# Side-chain edits in a nanobody directed against a Pseudoalteromonas cupin

The site on this cupin posed a problem of mixed chemistry: its strands and loops placed aliphatic side chains close to polar and charged ones, so a binder had to cover nonpolar surface without leaving polar groups unpaired. No binding was measured, and every structure and outcome described here was computed.

Target sequence: MGSVQHATFKGLAITPLYKDDFEDVSLLHFKAGANMQISASGGAELLVLEGDVSEQSDVLVKHSWLRLPINSELNITAGKHGAKVWLKLGHLTDVNKQIERVQNA

Starting nanobody: QVQLVESGGGLVQAGGSLRLSCGASGTTISDYSMGWYRQASGKQRELVASIDTFGDTDYADSVKGRFTISRDNAKNTVYLQMNSLKPEDTAVYYCKATVLGNDGLHDYWGQGTQVTVSS

Folding the sequences together gives this model.
């Protein structure tokens, strides 16, 4: 039986903002204590807009940002008041294609 | 395999109402952000309405007050109630499901259902 082909995350609402062949951008709303664990194979960039999240042993508060290189893992848990987060994924996968596109614009 | 099937489209007089349904199989939509998009002939596809997993909704300005998106997770179905229809609402309407998985965003689209509003 064909079920969901990927893990989903409880206590998380997603607003997709932008997607193309190079990157995904979304807003994430975490309920208190909600956890998200994703592969950042193409890199990740995260900005805390409201509340706080913990990543490993670090606490990221409002206006903190986190950049991860390619082939990283992103594992964050929202604090006791939840969090709102801007998340970009995949933007580092093919930097040469990104440079060529800008030069030809 | 995730599949979305729209229904409820058809021909309606201006001022009339239609309710579109989007039934999902192969997954449980309770974890998905759901949206209705439309594409008129010769135009780009545009967002009409969205509803996230917390139940928060958003609407295109052109349909605010006339259209209502809702979801029924028990029936694995999303609806678009369209009231006070205008000829400019004529388009193919598509259902979209989006989820953030462990490897990024995943989008799934339905096949579309035609809505035609006659003057």
């Amino acid at each position: 039986m064909g079920s969901v082909q990927h893990a989903t995350f409880k206590g998380l609402a997603i607003t997709p903002l932008y997607k193309d062949d190079f990157e995904d951008v979304s807003l994430l709303h975490f309920k208190a204590g909600a956890n998200m664990q994703i592969s950042a194979s193409g890199g990740a960039e995260l900005l805390v807009l409201e509340g706080d999240v913990s990543e490993q042993s670090d606490v990221l508060v409002k206006h903190s940002w986190l950049r991860l290189p390619i082939n990283s893992e992103l594992n964050i848990t929202a604090g006791k008041h939840g969090a709102k987060v801007w998340l970009k994924l995949g933007h580092l996968t093919d930097v040469n294609k990104q440079i060529e596109r800008v030069q030809n614009a | 395999q995730v599949q979305l099937v729209e229904s409820g489209g058809g021909l309606v007089q201006a001022g009339g109402s239609l309710r579109l349904s989007c039934g999902a199989s192969g997954t449980t939509i309770s974890d998905y952000s759901m949206g209705w998009y439309r594409q008129a002939s010769g135009k780009q596809r545009e967002l009409v309405a969205s509803i996230d997993t917390f139940g928060d909704t958003d609407y295109a300005d052109s349909v605010k007050g006339r259209f209502t998106i809702s979801r029924d997770n028990a029936k694995n179905t999303v609806y678009l109630q369209m009231n006070s229809l205008k000829p400019e609402d004529t388009a193919v309407y598509y259902c979209k499901a989006t989820v953030l998985g462990n490897d990024g965003l995943h989008d799934y689209w339905g096949q579309g259902t035609q809505v035609t509003v006659s003057s």

Residues are numbered sequentially along each chain, not by an antibody scheme. All edits were made in the binder. Each candidate was built on, and compared with, the best design up to that point, called the working design.

1. The Ser33Asn/His106Thr variant was predicted to bind far less avidly than the starting design. Ser33 in CDR1 had grazed the target's Ile14 and Pro16, and His106 in CDR3 had rested against its His6. The variant could not be placed reliably, so neither edit could be singled out, and both were dropped.

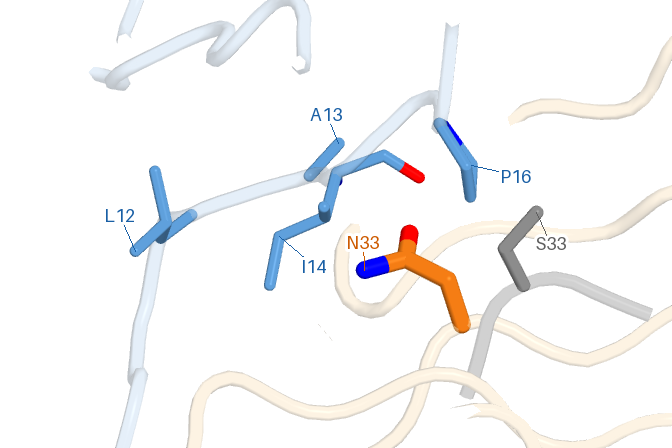
Ser33Asn near target Leu12, Ala13, Ile14 and Pro16, with the old side chain gray, the new one orange and target residues blue. The close-ups each come from a single predicted structure, whose polar contacts are dashed; only those that persist from model to model count as bonds in the text.

2. Leu105Lys/Asp107Glu, in CDR3, left the nanobody a stronger predicted binder. Leu105 had lain against the target's Asp24 and bonded to Lys19 and Asp24 through its backbone. Lys105 instead formed a salt bridge with Asp24, hydrogen-bonded to Ser26 and packed against Ile14, suiting a patch both acidic and nonpolar. Glu107 formed a salt bridge with Lys19, which the shorter Asp107 had only brushed, although it also approached the like-charged Asp24. Better charge pairing plausibly explained the gain, and both edits entered the working design.

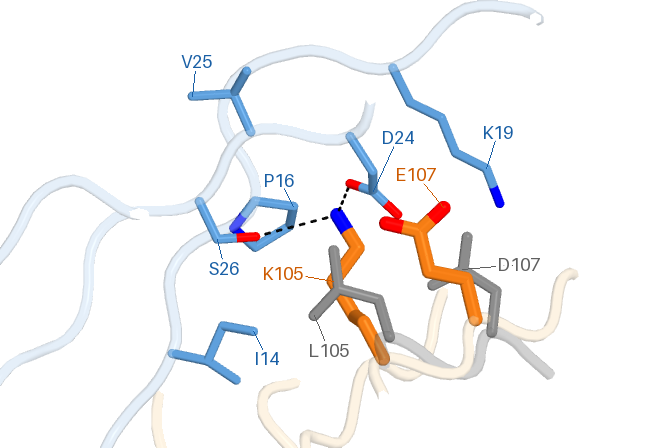
Leu105Lys/Asp107Glu with target Ile14, Lys19, Asp24 and Ser26.

3. Introducing Asp31Ser into CDR1 sharply decreased the predicted affinity. Asp31 had hydrogen-bonded to and packed against Thr8 in a target loop, and with serine no dependable complex emerged. The shorter, neutral side chain presumably could not sustain that contact. Asp31 was retained.

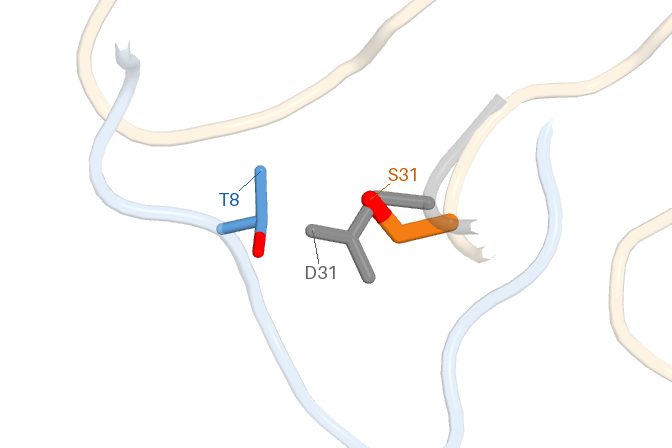
Asp31Ser beside target Thr8, with the variant laid onto the earlier design's pose.

4. The Asp31Tyr/Lys105Val mutant looked like a large step backward in the model. It replaced the binder's partner for target Thr8 with a bulky ring and removed the charge that had paired with target Asp24. Its placement was uncertain, and either change might have been responsible. Neither was kept.

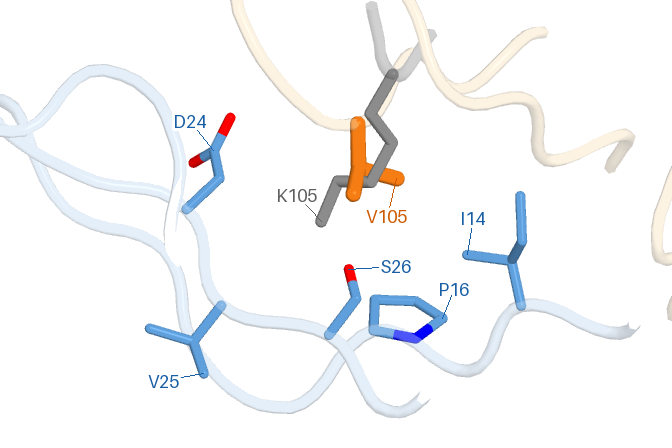
Lys105Val with target Ile14, Pro16, Asp24 and Ser26.

5. The Thr98Ile variant was expected to bind about as well as the working design. This CDR3 residue packed against the target's Ile14 and Pro16 before and after, suggesting that the threonine hydroxyl was dispensable and the extra hydrocarbon added little. New polar contacts elsewhere, with target Lys10 and His6, brought no net benefit. Thr98 stayed.

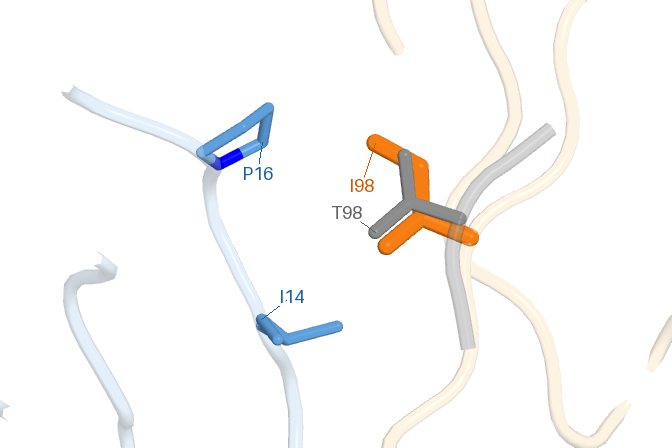
Thr98Ile against target Ile14 and Pro16.

6. Lys105Ile/His106Ile left the nanobody a much weaker binder in the prediction. Ile105 lay against the target's Asp24 and Ser26 and bonded through its backbone, but lacked lysine's salt bridge, its hydrogen bond to Ser26 and its packing on Ile14. Ile106 only skimmed target His6, where His106 had by then held no steady contact. Binder residues Ser33 and Thr98 also lost Ile14, although Leu100 gained it. Placing hydrocarbon against a polar patch may have been costly, but the edits were not separated. Both were discarded.

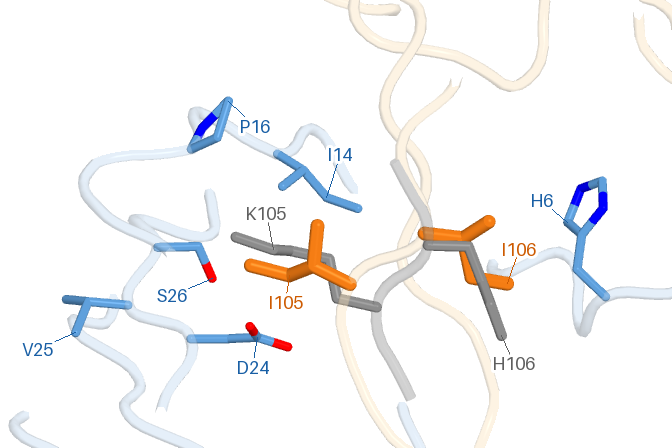
Lys105Ile/His106Ile with target His6, Ile14, Asp24 and Ser26.

7. Introducing Val99Thr/Asn102Leu into CDR3 greatly lowered the computed affinity, and no credible binding mode remained. Val99 had made only glancing contact with target Thr8, while Asn102 had formed backbone-to-backbone hydrogen bonds with target Ala7 and Ser39. Leucine could in principle make the same bonds, so the contacts did not explain the loss. The pair was rejected.

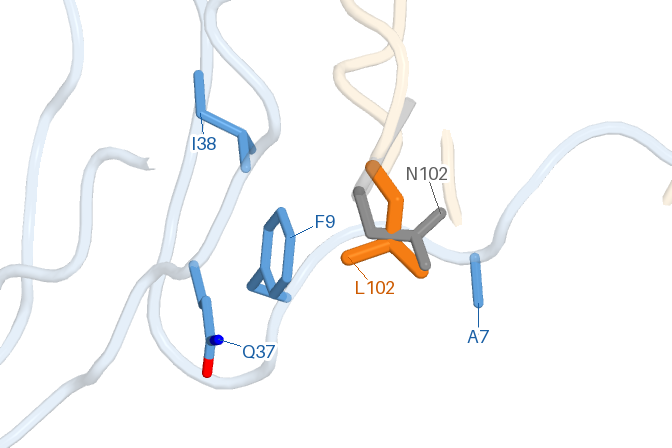
Asn102Leu near target Ala7, Phe9, Gln37 and Ile38.

8. The Asp31Asn/Leu100Gln mutant appeared to be a major setback in the model. Asn31 preserved the hydrogen bond and packing with target Thr8. Leu100 in CDR3 had nestled among the target's Leu28, Met36 and Ile38, whereas Gln100 packed only against Leu12, and the binder's Glu107 lost its salt bridge to Lys19. A polar amide in a hydrophobic cluster was the likelier cause, although removing the charge at position 31 could have contributed. Neither edit was adopted.

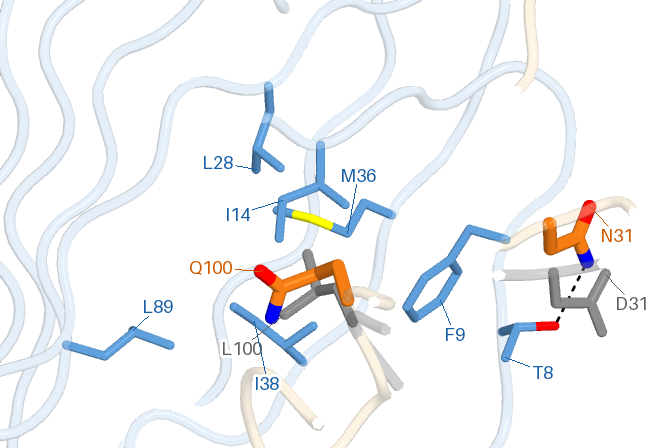
Asp31Asn/Leu100Gln with target Thr8, Leu28, Met36 and Ile38.

9. The Phe54Thr/Asp103Ser variant was predicted to bind far less avidly than the working design, and its position on the target was unresolved. Phe54 in CDR2 had spread across the target's Gly11, Leu12, Ala13, His29 and Lys31, a surface too broad for threonine to cover. Asp103 in CDR3 had no persistent partner, so loss of the ring was the more plausible, though unisolated, cause. Both original residues stayed.

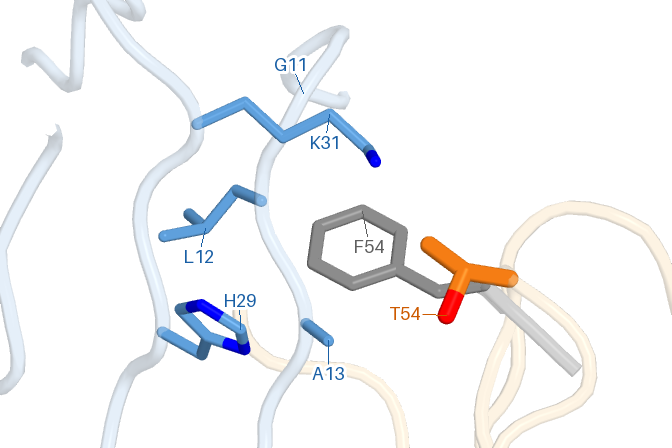
Phe54Thr with target Gly11, Leu12, Ala13, His29 and Lys31, the variant laid onto the earlier design's pose.

10. Asp31Pro made the nanobody a far weaker predicted binder, with no trustworthy pose. Proline offered no side-chain hydrogen bond to target Thr8 and may also have constrained the CDR1 backbone. It was not carried forward.

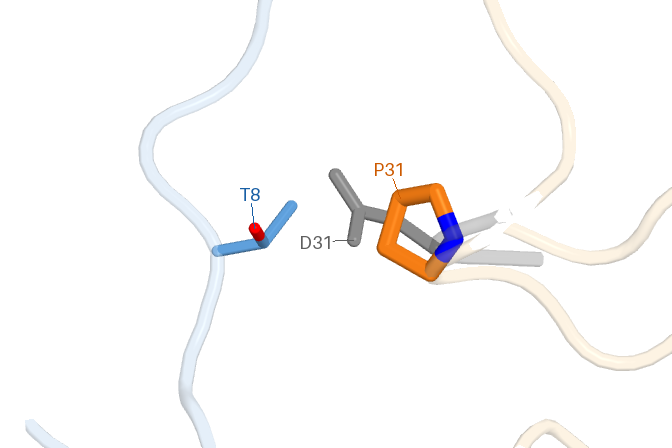
Asp31Pro beside target Thr8, with the variant laid onto the earlier design's pose.

11. Introducing Asp31Gly/Glu107Asp reduced the modelled affinity severely, leaving no well-defined complex. Glycine removed the side chain that had engaged target Thr8, and Asp107 restored the shorter acid that had earlier scarcely reached target Lys19. The single edits at position 31 suggested that glycine alone might have sufficed. The working design was unchanged.

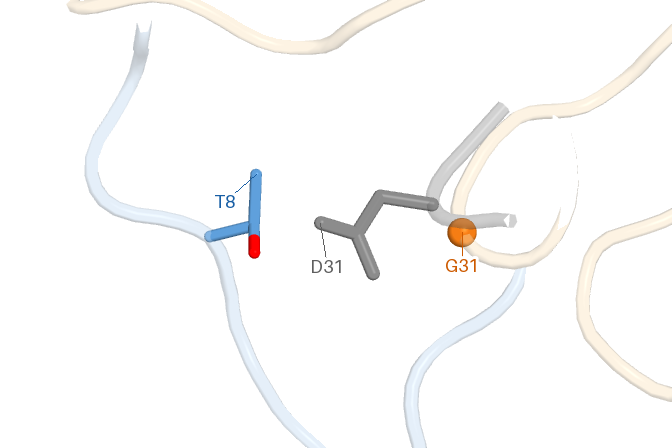
Asp31Gly beside target Thr8, with the variant laid onto the earlier design's pose.

12. The Asp52Glu mutant looked like a step backward in the prediction. This CDR2 residue still packed against target Ala13, but the neighbouring Thr53 lost its hydrogen bond to the backbone of target Leu12, while Leu100 gained contact with Ile14. With the charge conserved, the extra length may have disturbed the seating of CDR2. Asp52 was kept.

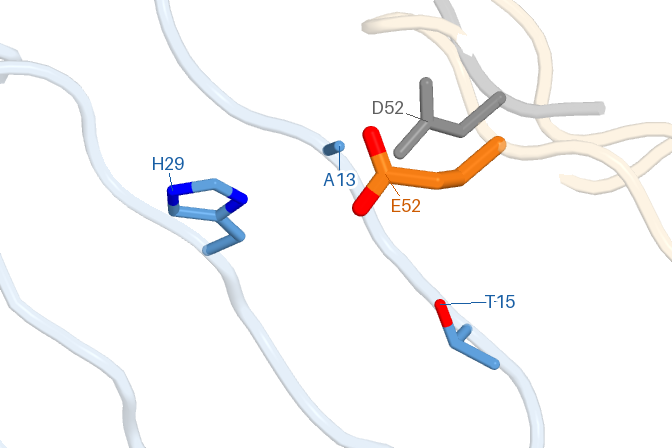
Asp52Glu with target Ala13, Thr15 and His29.

13. The Gly101Asp variant was expected to bind more avidly than the working design. Gly101 in CDR3 had only brushed the target's His6, Ala7, Phe9 and Ile38. Asp101 packed against His6, and the adjacent Leu100 gained contact with target Ile14. The new side chain probably gave the imidazole a compatible polar neighbour and may have steadied the loop. It joined the working design.

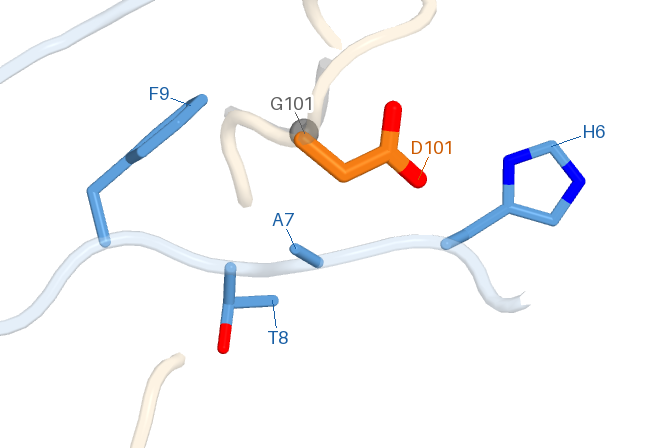
Gly101Asp with target His6, Ala7, Thr8 and Phe9.

14. Thr53Ser/Asn102Gln left the nanobody a stronger binder in the model. Ser53 in CDR2 gave up threonine's hydrogen bond to the backbone of target Leu12 and only grazed Leu12 and Ala13. Gln102 kept the backbone pairing with target Ser39 but lost asparagine's bonds to Ala7. These losses did not explain the gain, and neither edit could be credited alone. Both were carried forward.

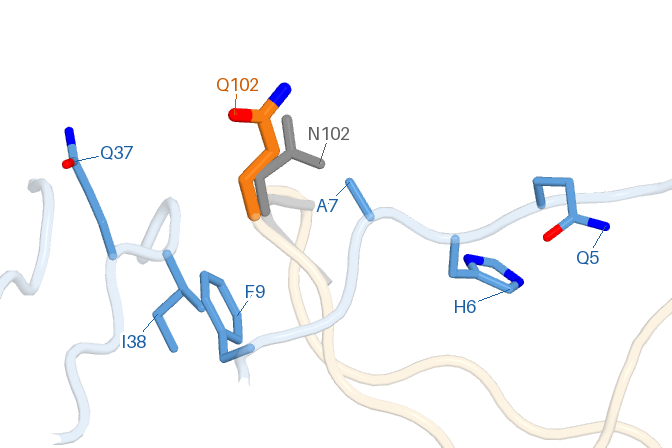
Asn102Gln near target His6, Ala7, Gln37 and Ile38.

15. Introducing Asp31Glu decreased the predicted affinity. Glu31 still packed against target Thr8 but no longer hydrogen-bonded to it. Negative charge alone was therefore apparently insufficient, and the reach of the side chain seemed to matter. Asp31 remained.

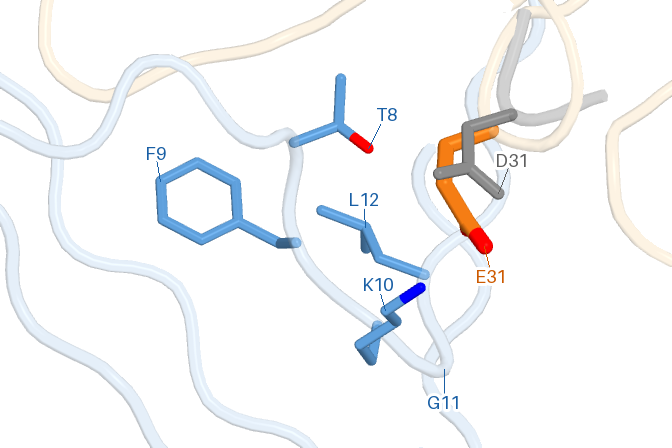
Asp31Glu with target Thr8, Phe9 and Lys10.

16. The Asp52Trp/Thr98Ile mutant looked like a substantial step backward and could not be modelled convincingly on the target. Asp52 had lain against target Ala13, and Thr98 against Ile14 and Pro16. Because Thr98Ile alone had been neutral in an earlier working design, suspicion fell on the tryptophan, which, like glutamate, may have been too large here. Both edits were dropped.

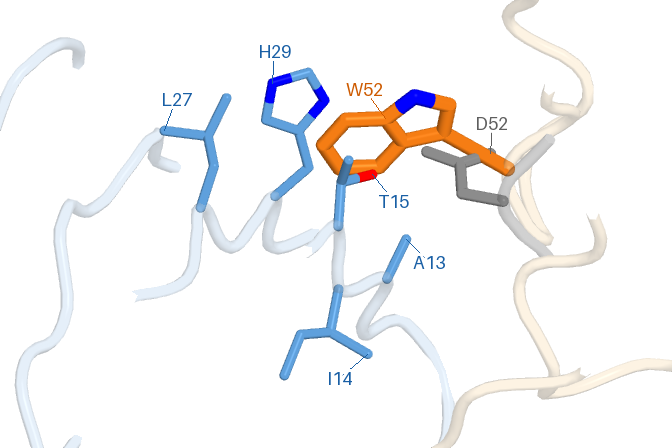
Asp52Trp with target Ala13, Ile14, Thr15 and His29.

17. The Thr98Tyr/Lys105Ser variant was predicted to bind about as well as the working design. Tyr98 kept the packing on target Ile14 and Pro16 and reached Asp24 with a hydrogen bond. Ser105 hydrogen-bonded to Lys19 and Asp24, replacing lysine's salt bridge and its contacts with Ile14 and Ser26. The binder's Ser33 and Leu100 lost some packing. The new polar bonds may have offset these losses, but the pair offered no advantage and was not adopted.

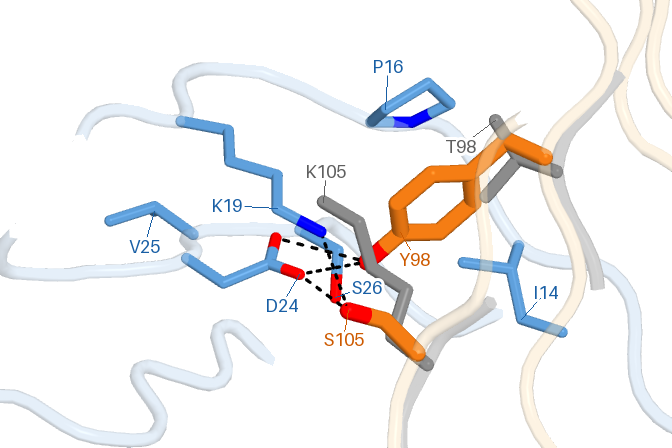
Thr98Tyr/Lys105Ser with target Ile14, Pro16, Lys19 and Asp24.

The best design overall was candidate 14, carrying Thr53Ser/Gly101Asp/Asn102Gln/Leu105Lys/Asp107Glu. It was predicted to bind far more strongly than the starting nanobody, with a confidently modelled interface.

Final sequence: QVQLVESGGGLVQAGGSLRLSCGASGTTISDYSMGWYRQASGKQRELVASIDSFGDTDYADSVKGRFTISRDNAKNTVYLQMNSLKPEDTAVYYCKATVLDQDGKHEYWGQGTQVTVSS

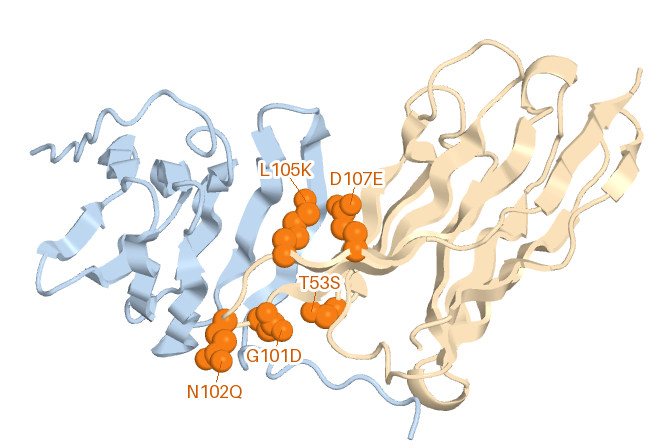
The whole final complex, with the target pale blue, the binder pale orange and side chains that differ from the start as orange spheres.

The predictions favored a binder that matched each patch of this target separately. Asp31 was preferred to every replacement tried, apparently because its length and polarity suited target Thr8. The aromatic Phe54 covered the surface from target Gly11 to Ala13 together with His29 and Lys31, and the aliphatic Leu100 met Phe9, Ile14, Leu28 and Met36, although both positions were tested only in paired edits. Asp101 packed against target His6 and, in the final model, hydrogen-bonded to it, while Gln102 paired through its backbone with Ser39.

Near target Asp24, the models favored a hydrogen-bond donor at binder position 105, either lysine or serine accompanied by Tyr98. Glu107 arrived with Lys105, but its salt bridge to target Lys19 was not among the final contacts. Position 98 tolerated larger side chains without benefit. The predictions argued against replacing Asp31 or enlarging Asp52 and, less conclusively, against shrinking Phe54, making position 100 polar or placing a branched hydrocarbon at position 105.